The target is ubiquitinyl hydrolase 1.

Target sequence: MKLARAIHFDESDQRVYASPARTGEWCIAGGFEFSDWTEGDLTGKARQAFANGFLGLETFGRVTFVAVTVVEPAELAQLTETLAGHFVDWYGAPSQDLARPVAAEELAQMRDLCEDHAPNTLLTVARELTSAGVREMFRALDPREAGLDQFALHGSLDEDH

Starting nanobody, numbered sequentially rather than by an antibody scheme: QVQLVETGGGLVQPGGSLRLSCTASGFTSRLSFSNWVRQAPGKGLEWLSGIWVTVDYTYYADSVKGRFTISRDNAKNTLYLQMNSLQPDDTAVYFCARWVFVRPNGGTDYWGQGTQVTVSS

Here is the predicted structure of the unmutated complex.
């Protein structure tokens, strides 16, 4: 089974997010936080969390990049309980038992995103508000493709590469 | 604007069946729990059944377990209650309700206007 872990290439997330995720914590998309947002909610650092943030399941902080990682069944079960408790503590769910199925569904969606990718594949998310609500788009990058993306700004590998 | 509209109520004989529908519009939160609740004449509200919007996990009050079935069709934004083996004490106004869980630590309840179900010979 596969999920994803928070990864930081530099310190930019510390400037961008009010509460950045810790390197290595397990992550999900976490779009449930934004699903009823409107333009008035997109202020300051909340805008970046909305636009590009995955949700860490230890700190409940946001992170720009996650890496596909093998997860153990027992660890996935514990993450499900942790997220269900978060729904109780912060979202008003009336009990752990009621929250558990929707927490499991959030983790299942992240597993589906990760399933077809090799370990260490990078994932990003982009969110935008539309007239129909929030749109999420996910992108997978091979580490070598991420390096090639760094050279694309020079106009696609001209002679001075 | 959010809206819930119940349909399918009416008069039915004892032992009969009826299916209620609830059409939802304007809801965007994934942390939503859909419910059926009824109010018999002169009585308080009685919660009957619930289902998560995003996962097929269902809950029933003991009073209706085995006779009533909740379901949903997300493509149509519609919640259903199939009611079998109806008896006169099932006569009530039936409401569709949605609990939306939001930060900070609080849910919001939304209610339809209700549909009358009358069970009599």
């Amino acid at each position: 089974m596969k999920l994803a872990r928070a990864i930081h290439f530099d310190e930019s997330d510390q400037r961008v997010y009010a509460s950045p995720a810790r390197t290595g914590e397990w992550c999900i998309a976490g779009g449930f936080e934004f699903s009823d947002w409107t333009e008035g909610d997109l202020t300051g650092k909340a805008r970046q969390a909305f636009a590009n943030g995955f949700l860490g399941l230890e700190t409940f902080g946001r992170v720009t990049f996650v890496a596909v990682t093998v997860v153990e069944p027992a660890e996935l079960a514990q993450l499900t309980e942790t997220l269900a408790g978060h729904f109780v503590d912060w979202y008003g769910a009336p009990s752990q038992d009621l929250a558990r199925p929707v927490a499991a569904e959030e983790l299942a969606q992240m597993r589906d995103l990760c399933e077809d990718h090799a370990p260490n594949t990078l994932l990003t998310v982009a969110r935008e508000l539309t007239s129909a609500g929030v749109r999420e788009m996910f992108r997978a990058l091979d580490p070598r493709e991420a390096g090639l993306d760094q050279f694309a700004l020079h106009g696609s590998l001209d002679e001075d590469h | 604007q959010v809206q819930l509209v119940e349909t399918g109520g009416g008069l039915v004989q004892p032992g009969g069946s009826l299916r209620l529908s609830c059409t939802a519009s304007g809801f965007t939160s994934r942390l939503s729990f859909s419910n059926w609740v009824r109010q018999a004449p002169g009585k308080g509200l009685e919660w009957l059944s619930g289902i998560w919007v995003t996962v097929d996990y269902t809950y029933y009050a003991d009073s209706v377990k085995g006779r009533f079935t909740i379901s949903r069709d997300n493509a149509k934004n519609t919640l259903y209650l199939q009611m079998n083996s109806l008896q006169p004490d099932d006569t009530a106004v039936y409401f569709c309700a949605r609990w939306v869980f939001v930060r900070p630590n609080g849910g919001t309840d939304y209610w339809g206007q209700g549909t009358q179900v009358t069970v009599s010979s």

All structures and changes in binding described here are computed predictions, not measurements.

## Variant 1: P104R

Pro104, in the binder's CDR3, only grazes the target's Trp90. Replacing it with arginine gives a far better predicted binder, which becomes the incumbent.

Arg104 forms salt bridges with the target's Asp36 and Asp41. Nearby, binder Val102 now rests against Asp36 and binder Gly106 makes a backbone hydrogen bond with target Gly92, although binder Arg30 loses its backbone bond to target Ser35. The gain probably comes from placing a long, positive side chain beside two carboxylates. Removing proline's constraint on the backbone may also help the loop settle.

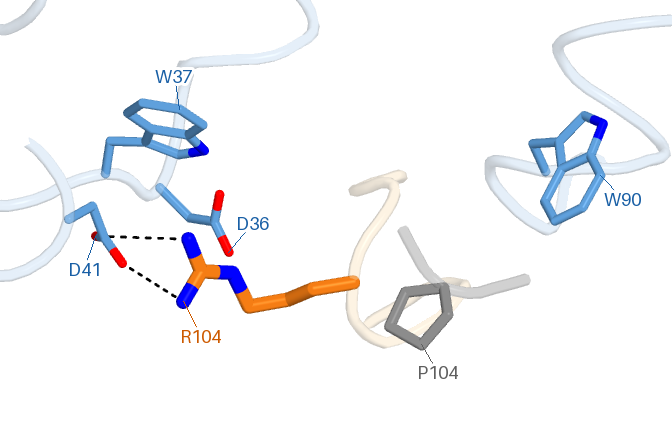
P104R, with the old side chain in gray, the new one in orange, and target residues Asp36, Trp37, Asp41 and Trp90 in blue. Here and below, any dashes link polar atoms that lie close in one sampled model; the text goes by what most predictions agree on, which may be fewer bonds.

## Variant 2: V102S

In the incumbent, Val102 of CDR3 lies against the target's Asp36. With serine here, the variant is a better predicted binder, and V102S is carried forward with P104R.

Ser102 makes a backbone-to-backbone hydrogen bond with target Tyr91, and binder Arg103 gains contact with target Trp90. The Arg104 salt bridge to Asp36 and the Gly106 bond to Gly92 are lost. A small polar residue plausibly suits the neighborhood of a carboxylate better than a branched hydrophobic one does.

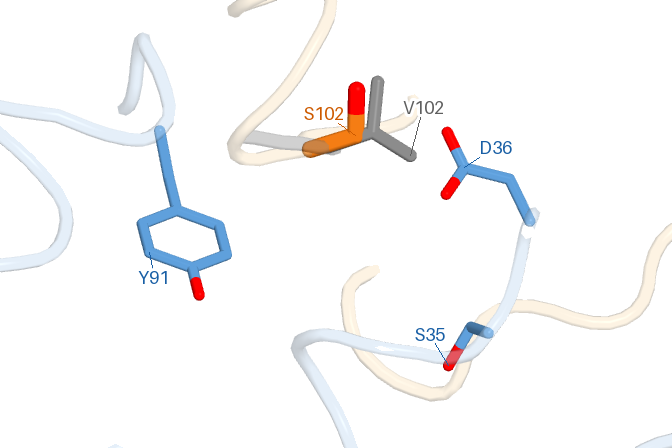
V102S, shown with target residues Ser35, Asp36 and Tyr91.

## Variant 3: Y59N

Tyr59 in CDR2 leans on Leu98, part of a target helix. Asparagine in its place leaves predicted binding about the same, and the incumbent stays. Asn59 has no persistent contact with the target, which suggests that the tyrosine's packing contributes little, perhaps because other binder residues also cover Leu98.

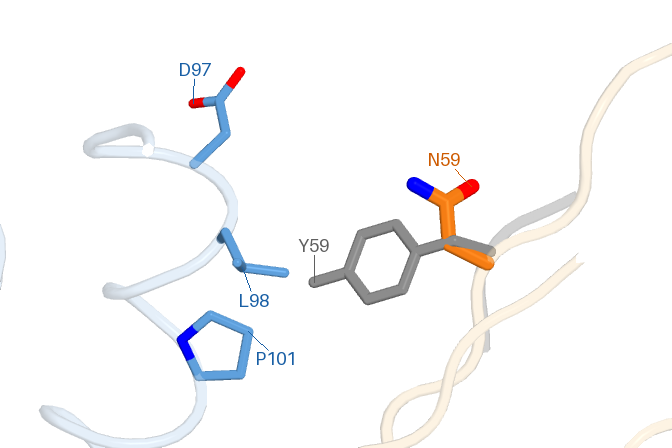
Y59N, shown with target residues Asp97, Leu98 and Pro101.

## Variant 4: N105H

This substitution puts histidine in place of CDR3's Asn105, which just brushes the target's Asp36. The result is neither a better nor a poorer predicted binder and is not kept. His105 meets Asp36 just as lightly, so neither side chain appears to do much for the interface.

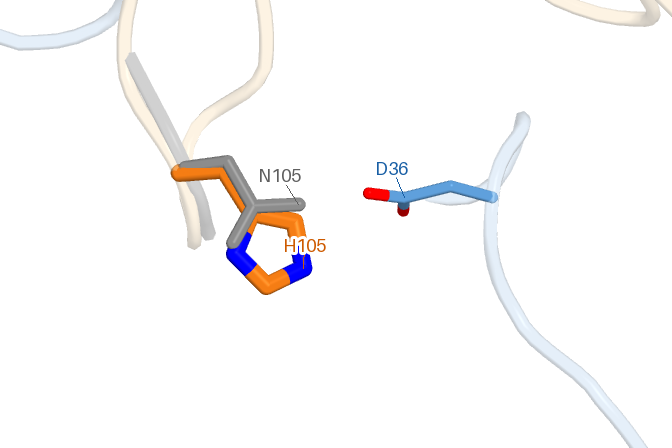
N105H, shown with target residue Asp36.

## Variant 5: G106A

Gly106 of CDR3 has marginal contact with the target's Tyr91 and Gly92. Adding a methyl group to make alanine yields a poorer predicted binder, so glycine remains.

Ala106 has the same faint contacts, but elsewhere binder Val55 loses its packing against target Pro101, and binder Trp99 against target Leu98. A small shift in how the binder sits could be responsible, although the contacts at position 106 itself offer no explanation.

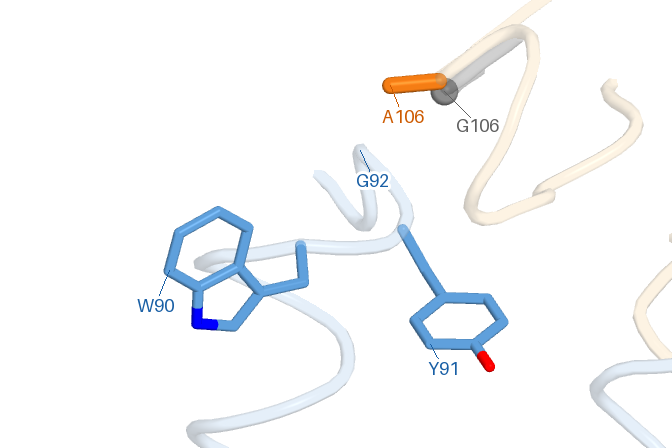
G106A, shown with target residues Trp90, Tyr91 and Gly92.

## Variant 6: W99F

The binder's Trp99, in CDR3, packs against target Leu98. Exchanging it for phenylalanine makes a poorer predicted binder, and the incumbent is retained. Phe99 contacts Pro94 in the adjoining target loop instead. The smaller ring probably cannot fill the space that the indole occupies beside Leu98, and its new contact does not seem to compensate.

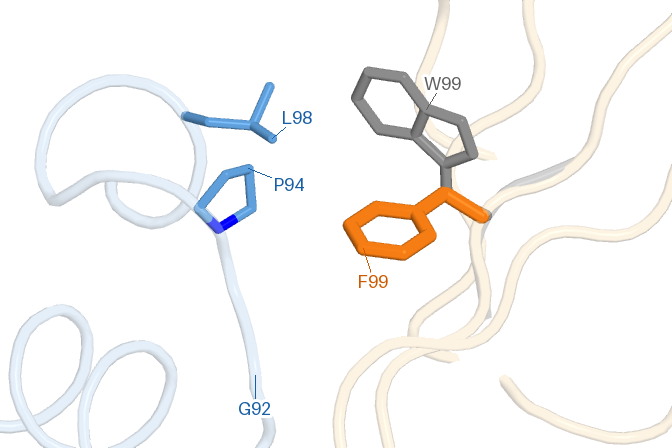
W99F, shown with target residues Gly92, Pro94 and Leu98.

## Variant 7: G107R

Gly107 in CDR3 sits at the fringe of the target's Tyr91 and Gly92. Arginine at this position produces a better predicted binder, and the new incumbent carries P104R/V102S/G107R.

Arg107 itself still only skims those two residues. In CDR1, Thr28 gains packing against target Ala132 and Gly133, while binder Ser102 loses its backbone bond to Tyr91. No direct contact of the arginine accounts for the improvement. One possibility is longer-range attraction between its positive charge and a target rich in acidic residues.

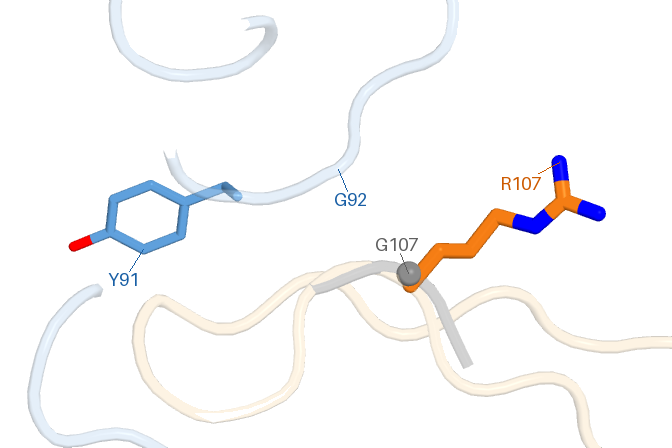
G107R, shown with target residues Tyr91 and Gly92.

## Variant 8: W52N

Trp52 in CDR2 donates a hydrogen bond to the backbone of target Leu98 and packs against the target's Leu98 and Val102. The asparagine variant is a poorer predicted binder and is set aside.

Asn52 hardly reaches target Leu98, Pro101 and Val102, and the hydrogen bond is gone. Binder Leu31 also loses contact with target Val102, as Thr28 does with Ala132. The indole likely both fits this face of the helix and supports the packing beside it.

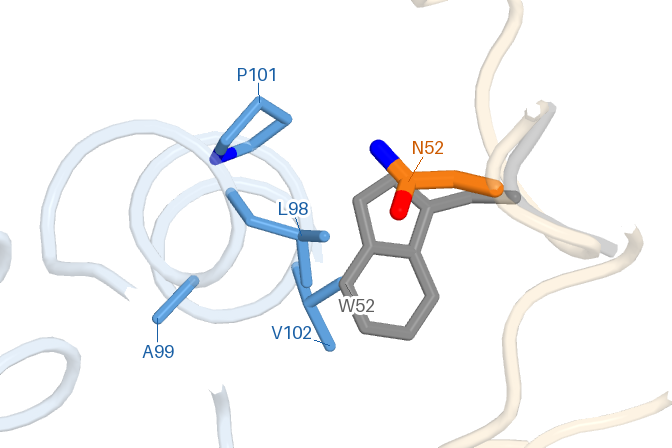
W52N, shown with target residues Leu98, Ala99, Pro101 and Val102.

## Variant 9: R107Y

Here tyrosine replaces the binder's Arg107, which lightly touches target Tyr91 and Gly92. This is a poorer predicted binder, so arginine stays. Tyr107 has the same glancing contacts, and binder Thr28 slips from target Ala132. With so little change locally, the loss may reflect removal of the positive charge, for which the ring offers no new packing in return.

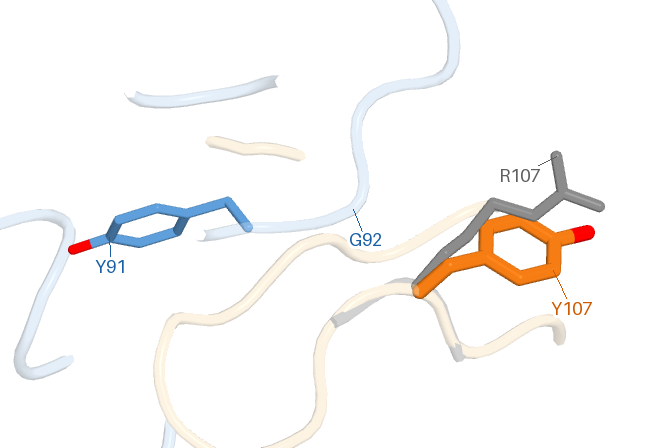
R107Y, shown with target residues Tyr91 and Gly92.

## Variant 10: F33L

Phe33 of CDR1 is another of the binder's rings around target Leu98. Changing it to leucine gives a comparable predicted binder, and the incumbent holds. Leu33 scarcely reaches Leu98, while binder Arg107 settles against target Gly92. Either the phenylalanine contact is worth little, or the small gain elsewhere offsets its loss.

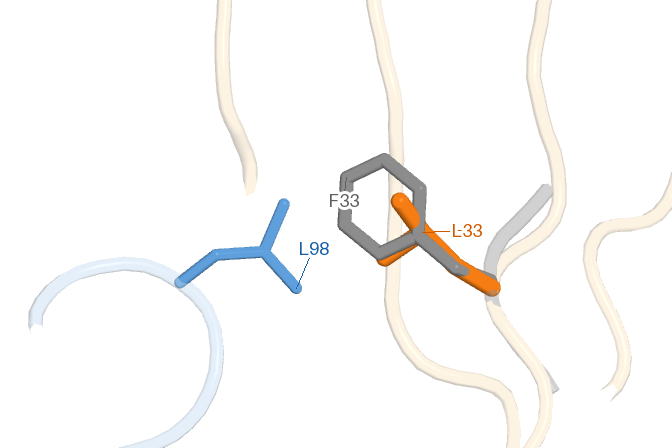
F33L, shown with target residue Leu98.

## Variant 11: N105H

Histidine again replaces the binder's Asn105, now with Arg107 present and with the asparagine still in faint contact with target Asp36. Predicted binding is essentially unchanged, and the substitution is not adopted. His105 remains peripheral to Asp36. Binder Thr28 loses its contact with target Ala132 at no evident cost, which argues against blaming that contact when other variants decline.

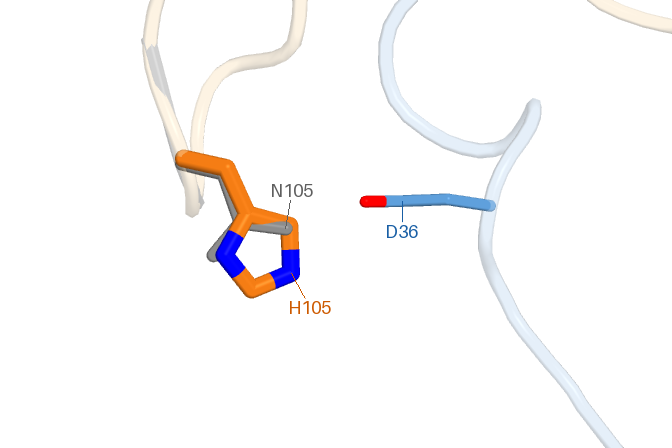
N105H, shown beside the target's Asp36.

## Variant 12: L31F

Leu31 in CDR1 sits in a hydrophobic cluster formed by the target's Phe32, Phe87, Tyr91 and Val102. With phenylalanine, the design is about as good a predicted binder as the incumbent, which remains in place.

Phe31 engages the same cluster. Binder Ser29, Val55 and Arg107 gain packing against target Ser35, Val102 and Gly92, respectively. Meanwhile, binder Thr28 leaves Ala132 and Gly133, and binder Arg30 loses its salt bridge to target Glu106. The site seems to accept a larger hydrophobic group through adjustments that roughly cancel.

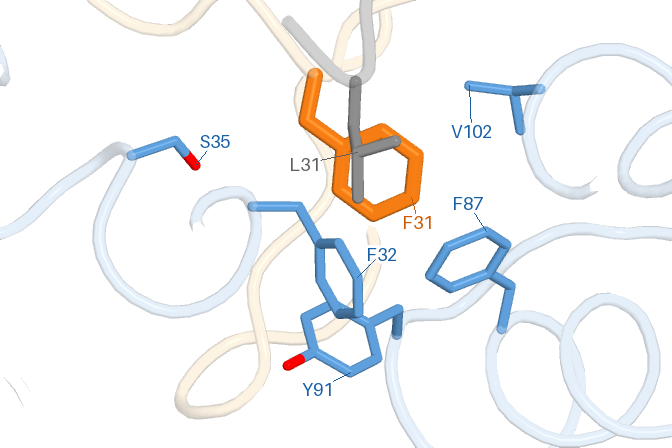
L31F, shown with target residues Phe32, Ser35, Phe87, Tyr91 and Val102.

## Variant 13: G106S

The binder's Gly106, still at the edge of target Tyr91 and Gly92, is changed to serine. The variant is a similar predicted binder and is not carried forward.

Ser106 touches these residues just as faintly, and only the Thr28 contact with target Ala132 disappears. Glycine therefore does not appear essential. Serine's polarity may suit the position better than alanine's methyl group, but alanine was tested before Arg107 was introduced, so the comparison is imperfect.

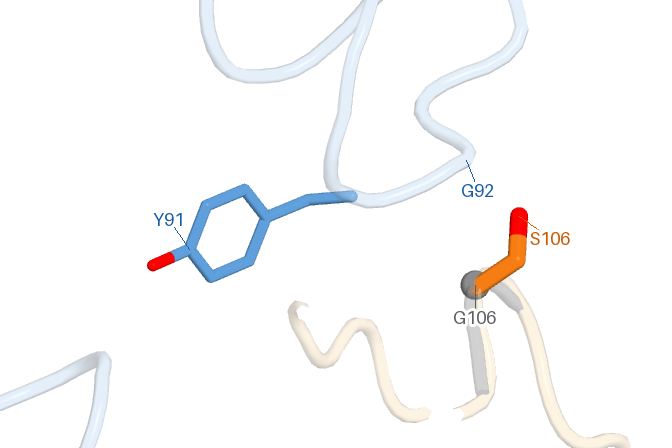
G106S, shown with target residues Tyr91 and Gly92.

## Variant 14: W52Y

Tyrosine now replaces the binder's Trp52, which bonds to the backbone of target Leu98 and lies against that residue and target Val102. The outcome is a far poorer predicted binder, and tryptophan is kept.

Tyr52 nevertheless preserves both the hydrogen bond and the packing partners. As with asparagine, binder Leu31 loses target Val102 and Thr28 loses Ala132. The two substitutions together suggest that the indole's particular shape matters, though the contacts do not explain why tyrosine costs more.

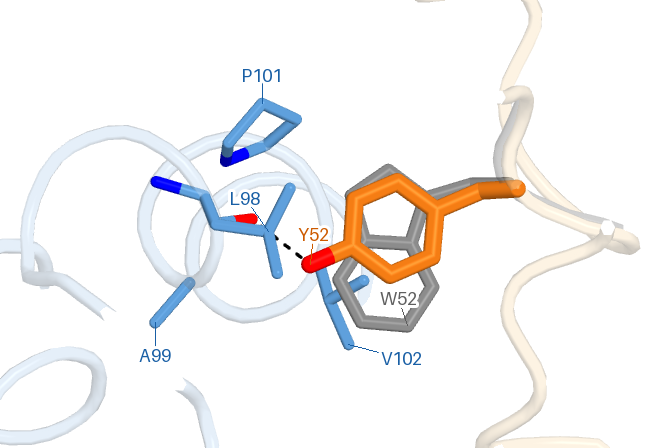
W52Y, shown with target residues Leu98, Ala99, Pro101 and Val102.

## Variant 15: F101Y

Phe101 of CDR3 lies along the target's Tyr91, Gly92, Ala93 and Pro94, where a helix gives way to a loop. Converting it to tyrosine results in a poorer predicted binder, leaving the incumbent unchanged.

Tyr101 keeps all these neighbors, and only binder Thr28's contact with target Ala132 is lost. The added hydroxyl gains no hydrogen bond to the target, so it may be crowded or shielded from water without compensation.

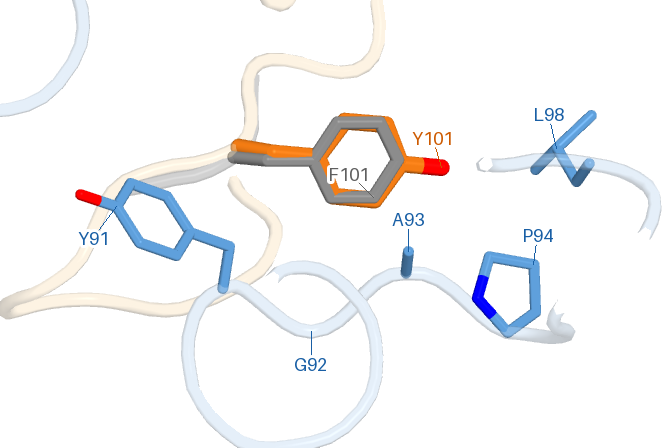
F101Y, shown with target residues Tyr91, Gly92, Ala93, Pro94 and Leu98.

## Variant 16: R107K

The binder's Arg107, in slight contact with target Tyr91 and Gly92, is exchanged for lysine. The two designs are about equal as predicted binders, and arginine is retained. Lys107 packs against Gly92, while binder Thr28 loses target Ala132. Since lysine matches arginine whereas glycine and tyrosine fall short, a flexible, positive side chain is probably what counts here.

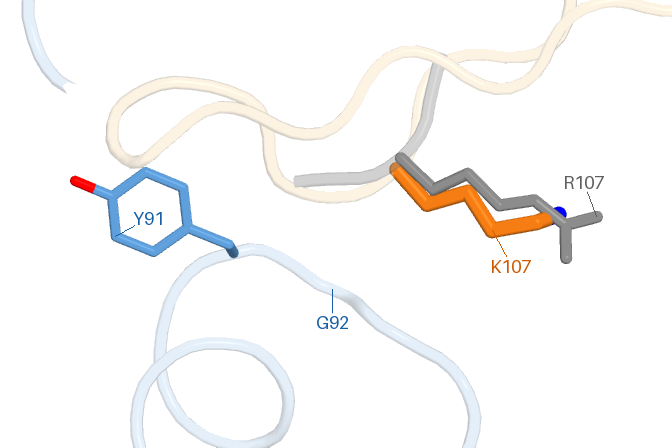
R107K, shown with target residues Tyr91 and Gly92.

## Variant 17: Y57D

Tyr57 in CDR2 rests on the target's Pro101. Aspartate here makes no appreciable difference to predicted binding, and the incumbent stands. Asp57 still contacts Pro101 despite its smaller size and negative charge, suggesting that this position does not depend on an aromatic ring.

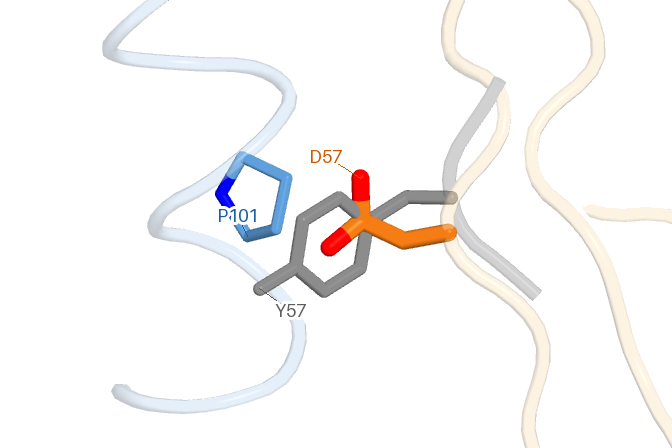
Y57D, shown with target residue Pro101.

## The resulting design

The best design of the series carries V102S/P104R/G107R, all in CDR3. It is a far better predicted binder than the starting nanobody, and its interface is modelled with confidence.

Final sequence: QVQLVETGGGLVQPGGSLRLSCTASGFTSRLSFSNWVRQAPGKGLEWLSGIWVTVDYTYYADSVKGRFTISRDNAKNTLYLQMNSLQPDDTAVYFCARWVFSRRNGRTDYWGQGTQVTVSS

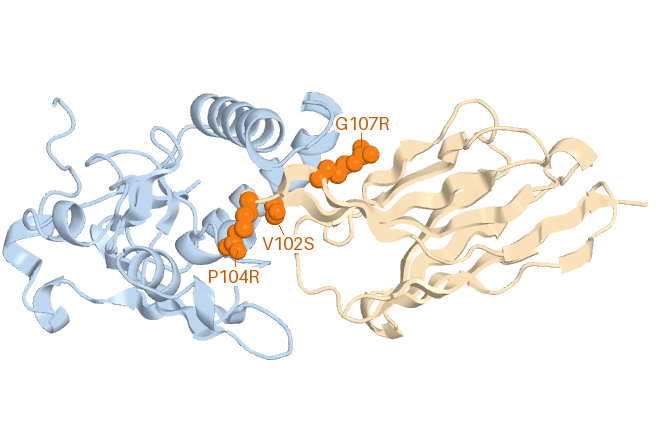
The final complex, with the target in pale blue, the binder in pale orange, and the side chains that differ from the start as orange spheres.

## What the target wants

The predictions favor a hydrophobic center with closely specified aromatic side chains. On the binder, this means tryptophan at 52 against the target's Leu98 and Val102, tryptophan at 99 near Leu98, and phenylalanine at 101 along the stretch from Tyr91 to Pro94. Binder position 31 meets the target's cluster of Phe32, Phe87, Tyr91 and Val102 about equally well with leucine or phenylalanine.

Around this center, they favor polar and positive residues. In the final model, binder Arg104 pairs with target Asp41, and binder Ser102 hydrogen-bonds to target Asp36. Position 107 does best with arginine or lysine. The binder's Arg30 engages target Glu106 and Gln109, and its Thr28 bonds to the backbone of target Ser35, but neither position was varied. Binder positions 33, 57, 59 and 105 tolerate the substitutions tried.

The predictions disfavor replacing either tryptophan, adding a hydroxyl to Phe101, and placing alanine at 106 or tyrosine at 107. At positions 52, 99 and 101, even the seemingly conservative exchange of one aromatic ring for another weakens predicted binding.